The target was a thioredoxin family protein from Mycoplasma, possibly a single domain of it.

Target sequence: MKITPWEDALKLITNKENTNVTFFVIFTRHQDWNCMVMSEEYKIVRKHFQNEKSVQFLHVDIDESKLLTEINSPFRVLQVPTFLIIFNNKVKRSGSGYYPREIMIDFIEENLD

Starting nanobody (VHH) sequence, numbered sequentially: QVKLQESGGGLVQPGGSLRLSCASSVPVLSFNGVGWYRQAPGKQRELVAGIPRSGNPNYADSVKGRFTISRDDAKNTVFLQMNSLTTEDTAVYYCNALKGIIGGSIHYWGQGTQVTVSS

The two are predicted to dock like this:
């Protein structure tokens, strides 16, 4: 999965043309063991929705953007691995640490019609 | 009760090889991942290599191409093959097993095995 700078990810998330898009955003750190273990769960979730145009996947490296850790950041993320599910510029679900693929799939599906 | 026991450490010359083993008291596939950390004197413990239960092996940049992690699920053992060793590889090597719990994780550690690379 290609790492996207947070500023570019934020432009996609806040774009008014993406009002019917659910964003699944993962935040990771290079060489982090917990992130490596979770990468397979995230990969399976991505594959499950690979033909669903209303769901988009973004991968952000937490250390490549200082904007994420600032106190007033709107989607502040301080620990990894973390996923956010964002719809209409609002976090609908989030989770840090281990989450099985089935739970994350269910969280995404509750935002789909 | 989870117990991890490392073996295979020792003294080796630069350019040499060692094979570390980690025996688990429970099935290795019962963990979400297994791996190796190391800690040199005066430095923080760092991940060297890891193999997720259902994923590909991962390596620290400093060991890519020289080290290979593998596992034998029938023997509940994890291995680290270390080739082209340098003095910078001198450290205590620890086996680690990770068990995921929703929202967090549990780490199990072995006692460590000393690897010394010296001419």
């Amino acid at each position: 999965m290609k790492i996207t700078p947070w500023e570019d990810a934020l432009k996609l998330i806040t774009n008014k043309e993406n009002t019917n898009v659910t964003f699944f955003v993962i935040f990771t750190r290079h060489q982090d063991w917990n992130c490596m273990v979770m990468s397979e769960e995230y990969k399976i979730v991505r594959k499950h929705f690979q033909n669903e145009k209303s769901v988009q996947f973004l991968h952000v490296d937490i250390d490549e953007s200082k904007l994420l850790t600032e106190i007033n950041s709107p989607f502040r993320v301080l620990q990894v691995p973390t996923f956010l599910i964002i719809f209409n510029n609002k976090v609908k679900r989030s989770g840090s640490g281990y989450y099985p693929r089935e739970i994350m799939i269910d969280f995404i599906e509750e935002n789909l019609d | 009760q989870v117990k991890l026991q490392e073996s295979g450490g020792g003294l080796v010359q630069p350019g040499g090889s060692l094979r570390l083993s980690c025996a688990s008291s429970v099935p290795v596939l019962s963990f979400n991942g297994v791996g190796w950390y190391r800690q040199a004197p005066g430095k923080q413990r760092e991940l060297v290599a890891g193999i997720p239960r259902s994923g590909n092996p991962n390596y620290a940049d400093s060991v890519k191409g020289r080290f290979t992690i593998s596992r034998d699920d029938a023997k509940n053992t994890v291995f680290l093959q270390m080739n082209s060793l340098t003095t910078e590889d001198t450290a205590v090597y620890y086996c680690n097993a990770l068990k995921g719990i929703i929202g967090g994780s549990i780490h199990y550690w072995g006692q460590g095995t000393q690897v010394t690379v010296s001419s």

All structures and outcomes below were computed predictions rather than measurements.

## Design 1: G103T

The G103T variant's predicted engagement with the target faded sharply. In the starting nanobody, the first incumbent, G103 of CDR3 formed a backbone-to-backbone hydrogen bond with target loop residue Y98. With threonine, the complex could not be modelled reliably. Such close backbone pairing may have required glycine's small size or flexibility.

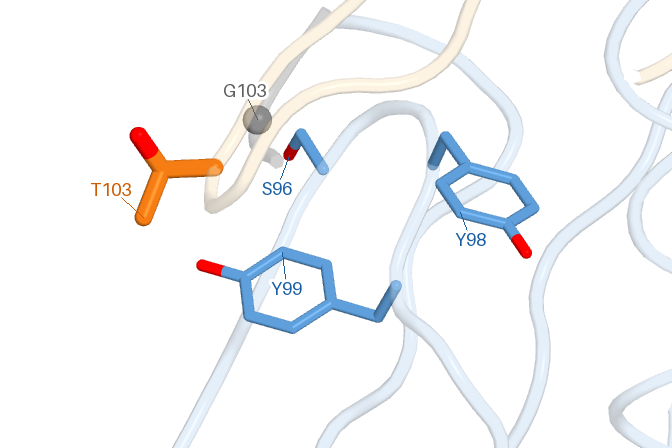
G103T with target S96, Y98 and Y99; in the close-ups, the old side chain is gray, the new one orange and target residues blue. These views use one predicted model apiece and draw its polar contacts as dashes; some don't hold up in repeat predictions, and the text doesn't count them.

## Design 2: I101R

The sequence containing I101R was predicted to bind more loosely than the incumbent. This CDR3 residue only grazed target Y98, whether it was isoleucine or arginine. The long, charged side chain found no new partner, but the contacts did not explain the decline.

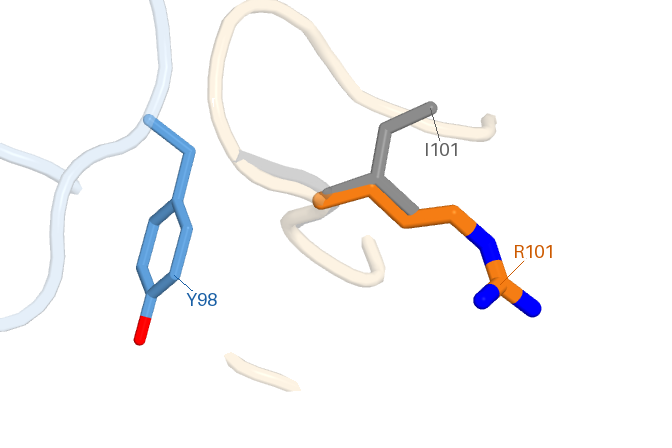
I101R beside target Y98.

## Design 3: I102F

Following I102F, predicted binding was reduced. I102 in CDR3 lay against a largely nonpolar patch formed by target Y99, P100 and I103. Phenylalanine kept Y99 and I103 but lost P100, and the hydrogen bond from framework D61 to target Q31 also disappeared. A flat ring probably fitted the patch less well than a branched aliphatic chain.

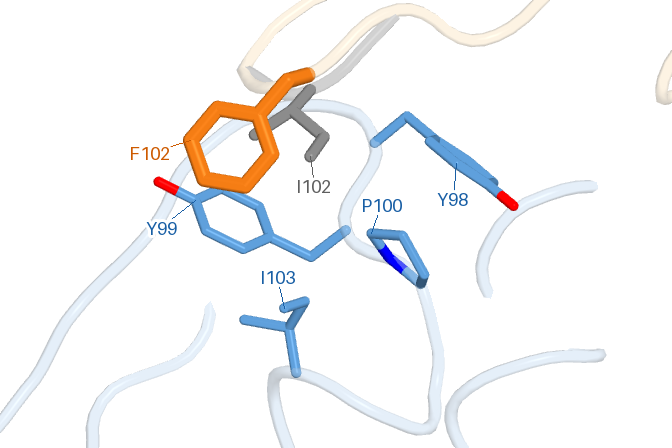
I102F with target Y98, Y99, P100 and I103.

## Design 4: G103Y

With G103Y in place, the binder fell far short of the incumbent in predicted binding. As with threonine, no dependable binding arrangement emerged. Two quite different side chains had now given the same result, suggesting that the backbone hydrogen bond to target Y98 depended on having glycine here.

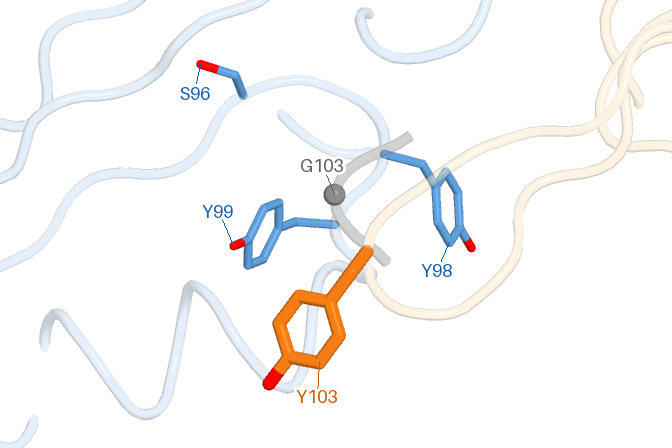
G103Y, with the variant superposed on the earlier design's pose, near target S96, Y98 and Y99.

## Design 5: P52L

The P52L variant's modelled engagement with the target intensified, and it became the incumbent. Proline at this CDR2 position rested only on target W33. Leucine retained that contact and reached M36, V37 and E40 along the same helix, while binder N32 gained contact with target V37. The longer nonpolar side chain probably covered more of this mostly hydrophobic helical face.

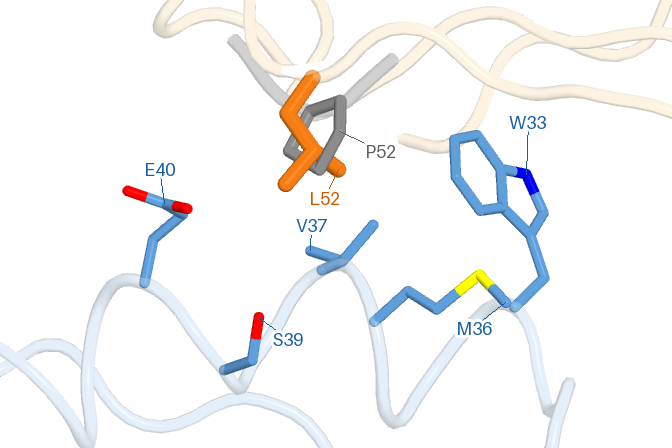
P52L with target W33, M36, V37, S39 and E40.

## Design 6: S54D

The sequence containing S54D was expected to bind more loosely than the incumbent. S54 in CDR2 made only marginal contact with target E40. Aspartate pressed against that glutamate, placing two negative charges close together, and their repulsion plausibly outweighed the added contact.

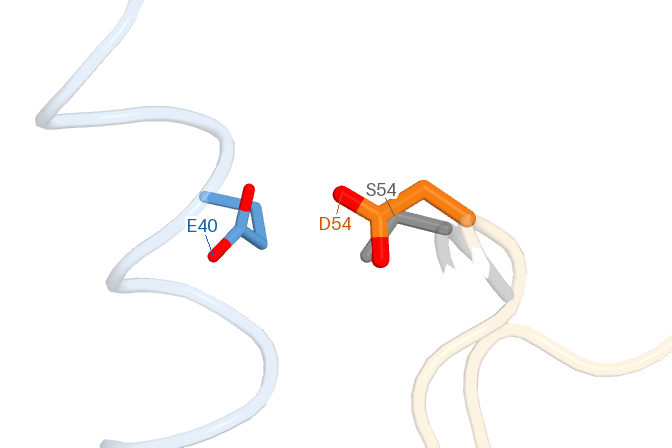
S54D beside target E40.

## Design 7: N58R

Following N58R, predicted binding was enhanced, and the change was carried forward with P52L. Asparagine at this CDR2 position lay against target M36. Arginine preserved that contact and added a hydrogen bond to target S39, probably because its long chain could cover methionine while its polar tip reached further. Elsewhere, binder D61 gained a backbone hydrogen bond with target Q31, and binder N32 lost contact with target V37.

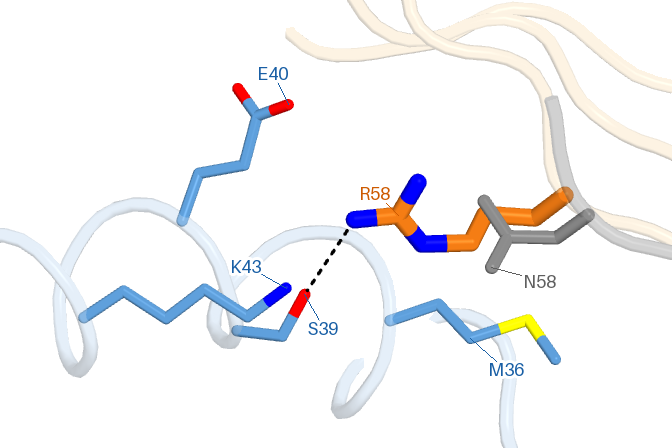
N58R with target M36, S39, E40 and K43.

## Design 8: G50Y

With G50Y in place, the binder appeared far weaker than the incumbent in the prediction. G50 in CDR2 just brushed target W33. The variant adopted a different pose, in which tyrosine lay against target P100 and I103. The ring probably could not fit beside W33, so its new contacts reflected a displaced binder.

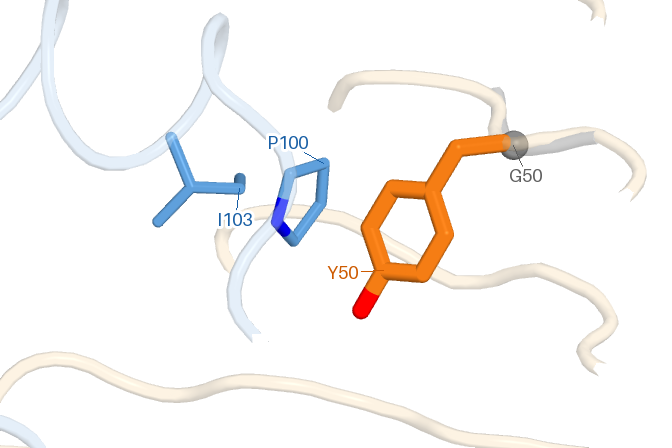
G50Y, with the old binder superposed on the new pose, near target P100 and I103.

## Design 9: N96W

The N96W variant's computed engagement with the target dropped steeply. N96 in CDR3 hydrogen-bonded to target W33. Tryptophan replaced that bond with packing, and binder R58 also came against W33. However, framework Y37 lost its contact with W33, and the backbone hydrogen bonds of binder D61 with target Q31 and binder G104 with target Y98 disappeared. The bulky ring likely crowded the site holding W33 and shifted the surrounding interface.

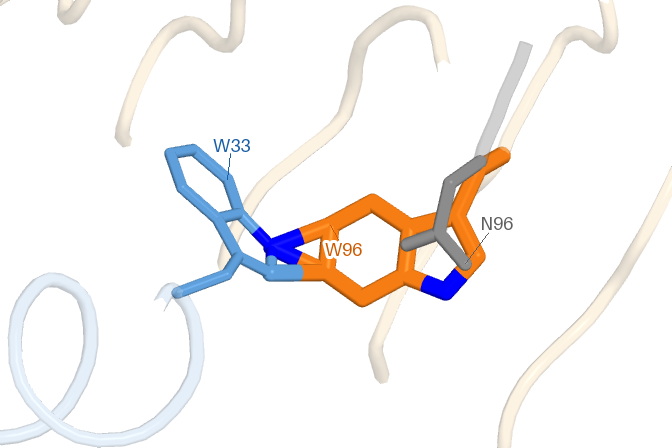
N96W beside target W33.

## Design 10: I102Y

The sequence containing I102Y bound more loosely in the prediction. Of isoleucine's partners, target Y99, P100 and I103, tyrosine retained only Y99. The backbone hydrogen bond between binder G104 and target Y98 was also lost. Together with I102F, this suggested that aromatic rings suited the patch poorly.

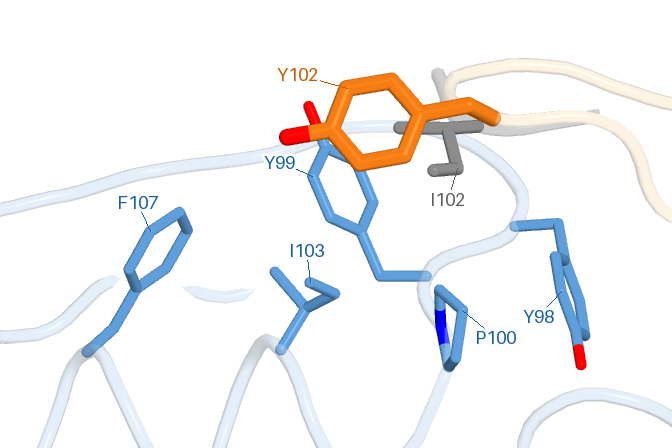
I102Y with target Y98, Y99, P100, I103 and F107.

## Design 11: G100R

Following G100R, predicted binding was greatly reduced. G100 in CDR3 scarcely contacted target Y98, yet the arginine variant yielded no trustworthy model of the complex. Glycine permits backbone angles that other residues disfavor, so its role may have been to shape the loop.

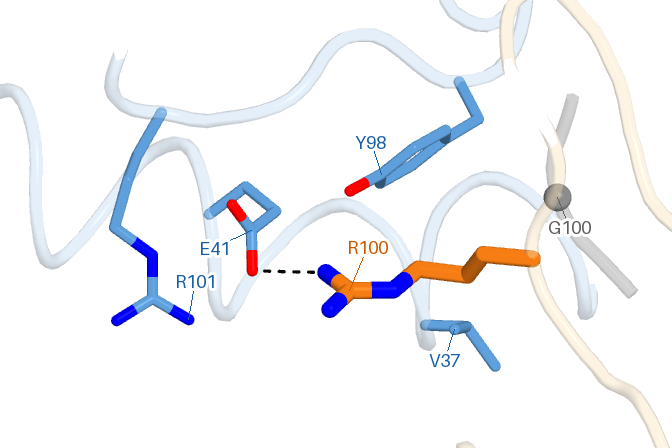
G100R with target V37, E41, Y98 and R101.

## Design 12: L98V

With L98V in place, the binder roughly matched the incumbent in predicted binding, and the change was not retained. L98 in CDR3 sat against target W33, N34 and V37. The shorter valine lost N34 but kept both hydrophobic partners, while binder N32 regained contact with target V37. The small loss and gain may have balanced.

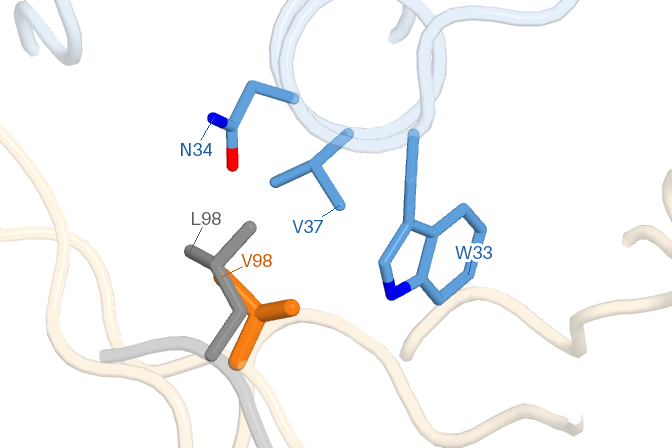
L98V with target W33, N34 and V37.

## Design 13: I102E

The I102E variant's expected engagement with the target weakened. Glutamate gave up isoleucine's packing against target Y99, P100 and I103 and only skimmed target Y98 and Y99. Binder G104 again lost its backbone hydrogen bond to target Y98. A carboxylate was probably ill suited to this nonpolar surface, which every replacement at 102 covered less fully than isoleucine.

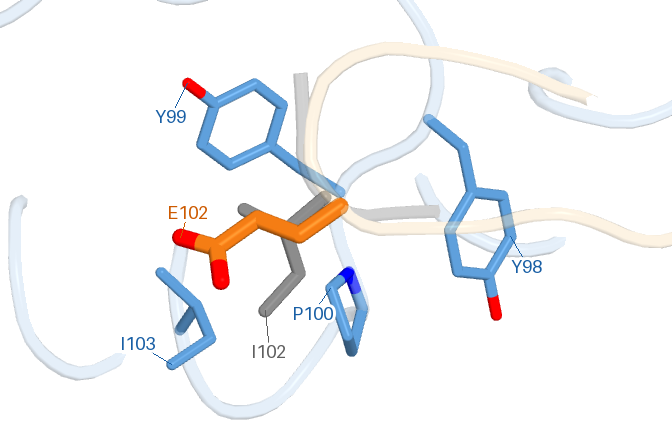
I102E with target Y98, Y99, P100 and I103.

## Design 14: S54T

The sequence containing S54T was predicted to bind about as tightly as the incumbent, which was kept. By this stage, binder S54 formed a hydrogen bond with target E40. Threonine made only slight contact with E40, and binder N32 gained contact with target V37. That bond therefore seemed dispensable, and the earlier decline with aspartate more likely reflected charge.

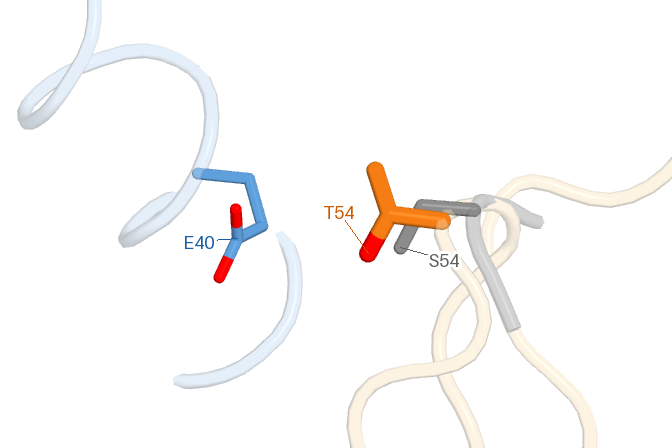
S54T beside target E40.

## Design 15: L52E

Following L52E, modelled binding was severely reduced. In the incumbent, leucine contacted target W33, V37 and E40, whereas glutamate lay against M36 alone. Binder S54 and N56 lost their hydrogen bonds to target E40, and framework L47 lost contact with target M36. Binder N32 gained packing and a hydrogen bond with the backbone of target V37, evidently without compensating. A negative charge on a hydrophobic face near E40 probably unsettled CDR2.

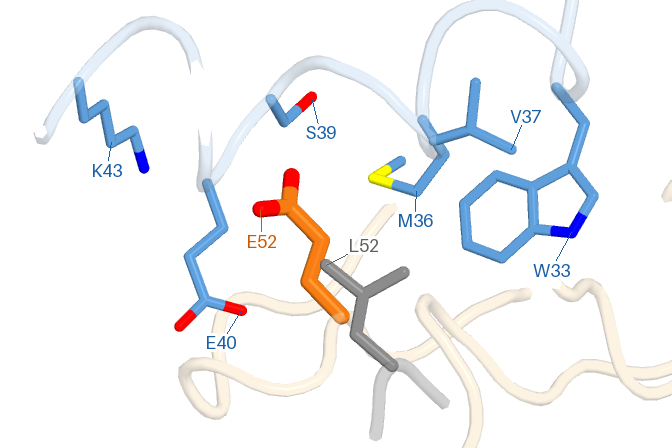
L52E with target W33, M36, V37, S39, E40 and K43.

## Design 16: L98Y

With L98Y in place, the binder was predicted to outbind the incumbent, and the change joined P52L and N58R. Tyrosine kept leucine's contacts with target N34 and V37 but exchanged W33 for the target's own Y98. Binder S105 lost its hydrogen bond to target N34. The gain probably came from the larger ring spanning the target's helix and loop, a reach that neither leucine nor valine had shown.

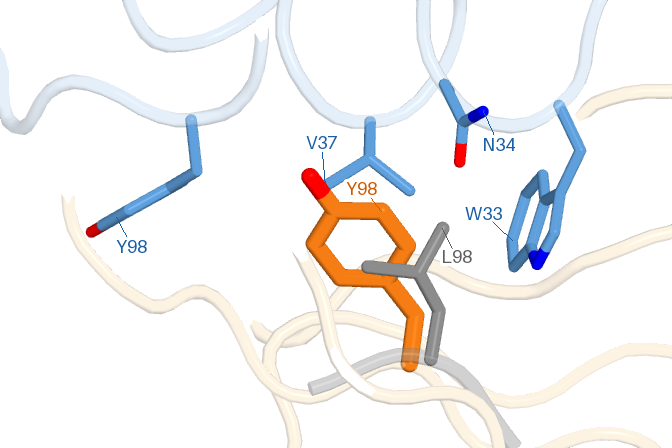
Binder L98Y with target W33, N34, V37 and Y98.

## Design 17: I101V

The I101V variant's predicted engagement with the target remained about steady, and the incumbent was kept. Valine, like isoleucine, lay at the fringe of target Y98, so removing one carbon cost no evident contact. Given the result with arginine, this position may have preferred a branched nonpolar residue for reasons not visible at the interface.

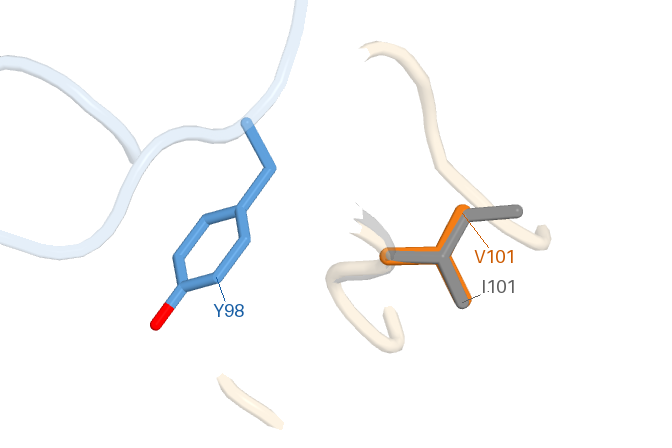
I101V beside target Y98.

## Design 18: G50P

The sequence containing G50P was computed to bind far more loosely. Proline rested against target W33, which glycine had hardly reached. Binder Y98 gained contact with target W33 and a hydrogen bond to N34, and binder N32 gained target V37. However, binder Y98 lost target Y98, and binder D61 lost its hydrogen bonds with target H30 and Q31. As with tyrosine, filling the space beside W33 appeared disruptive, and proline may also have distorted the backbone.

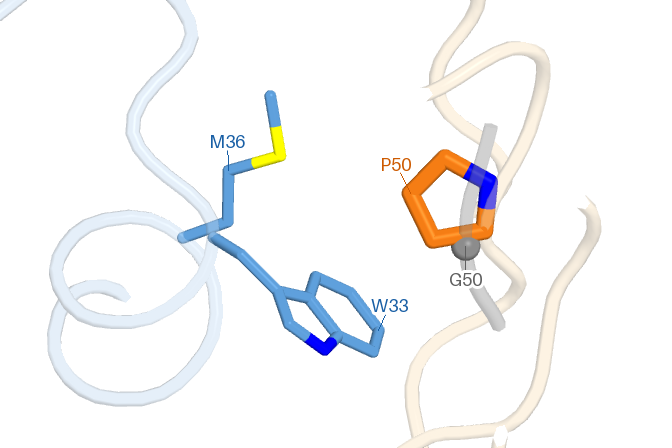
G50P with target W33 and M36.

## Final design

The best design overall was design 16, carrying P52L, N58R and L98Y. It was predicted to bind far better than the starting nanobody, and its interface was modelled with confidence.

Final sequence: QVKLQESGGGLVQPGGSLRLSCASSVPVLSFNGVGWYRQAPGKQRELVAGILRSGNPRYADSVKGRFTISRDDAKNTVFLQMNSLTTEDTAVYYCNAYKGIIGGSIHYWGQGTQVTVSS

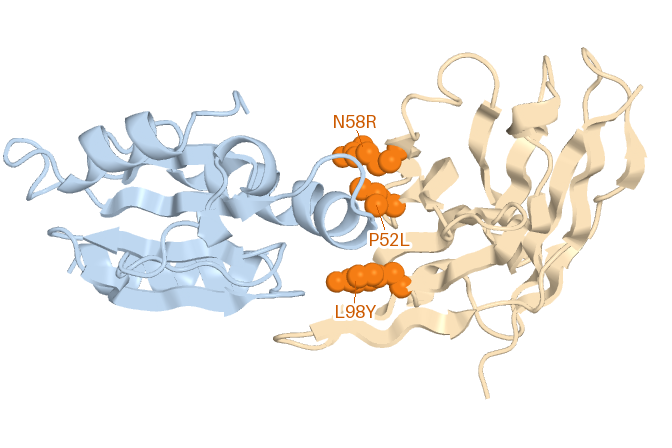
The whole final complex, with the target pale blue, the binder pale orange and side chains differing from the start as orange spheres.

## What the predictions favored

On the target helix spanning W33 to E40, the predictions favored nonpolar coverage with polar groups at the edges. Target W33 was held by binder Y37, L47 and L52 and hydrogen-bonded to N96. Leucine at binder position 52 was preferred to proline and strongly preferred to glutamate. Arginine at 58 both covered target M36 and bonded to S39. Binder S54 and N56 bonded to target E40, with threonine tolerated at 54. Binder H107 bonded to target N34, and D61 to target H30 and Q31, although these positions were not varied.

At the target loop around Y98, the predictions favored backbone pairing through binder G103 and G104, with isoleucine at 102 covering target Y99, P100 and I103. Tyrosine at binder position 98 usefully linked this loop to the helix, while position 101 accepted isoleucine or valine.

The predictions disfavored replacing the binder's glycines at 50, 100 and 103, even where they made little contact. They also disfavored tryptophan at 96, aromatic or acidic residues at 102, arginine at 101, and negative charges at 52 or 54 near target E40. Larger side chains helped where they reached additional target surface while leaving the W33 site and the backbone pairing intact.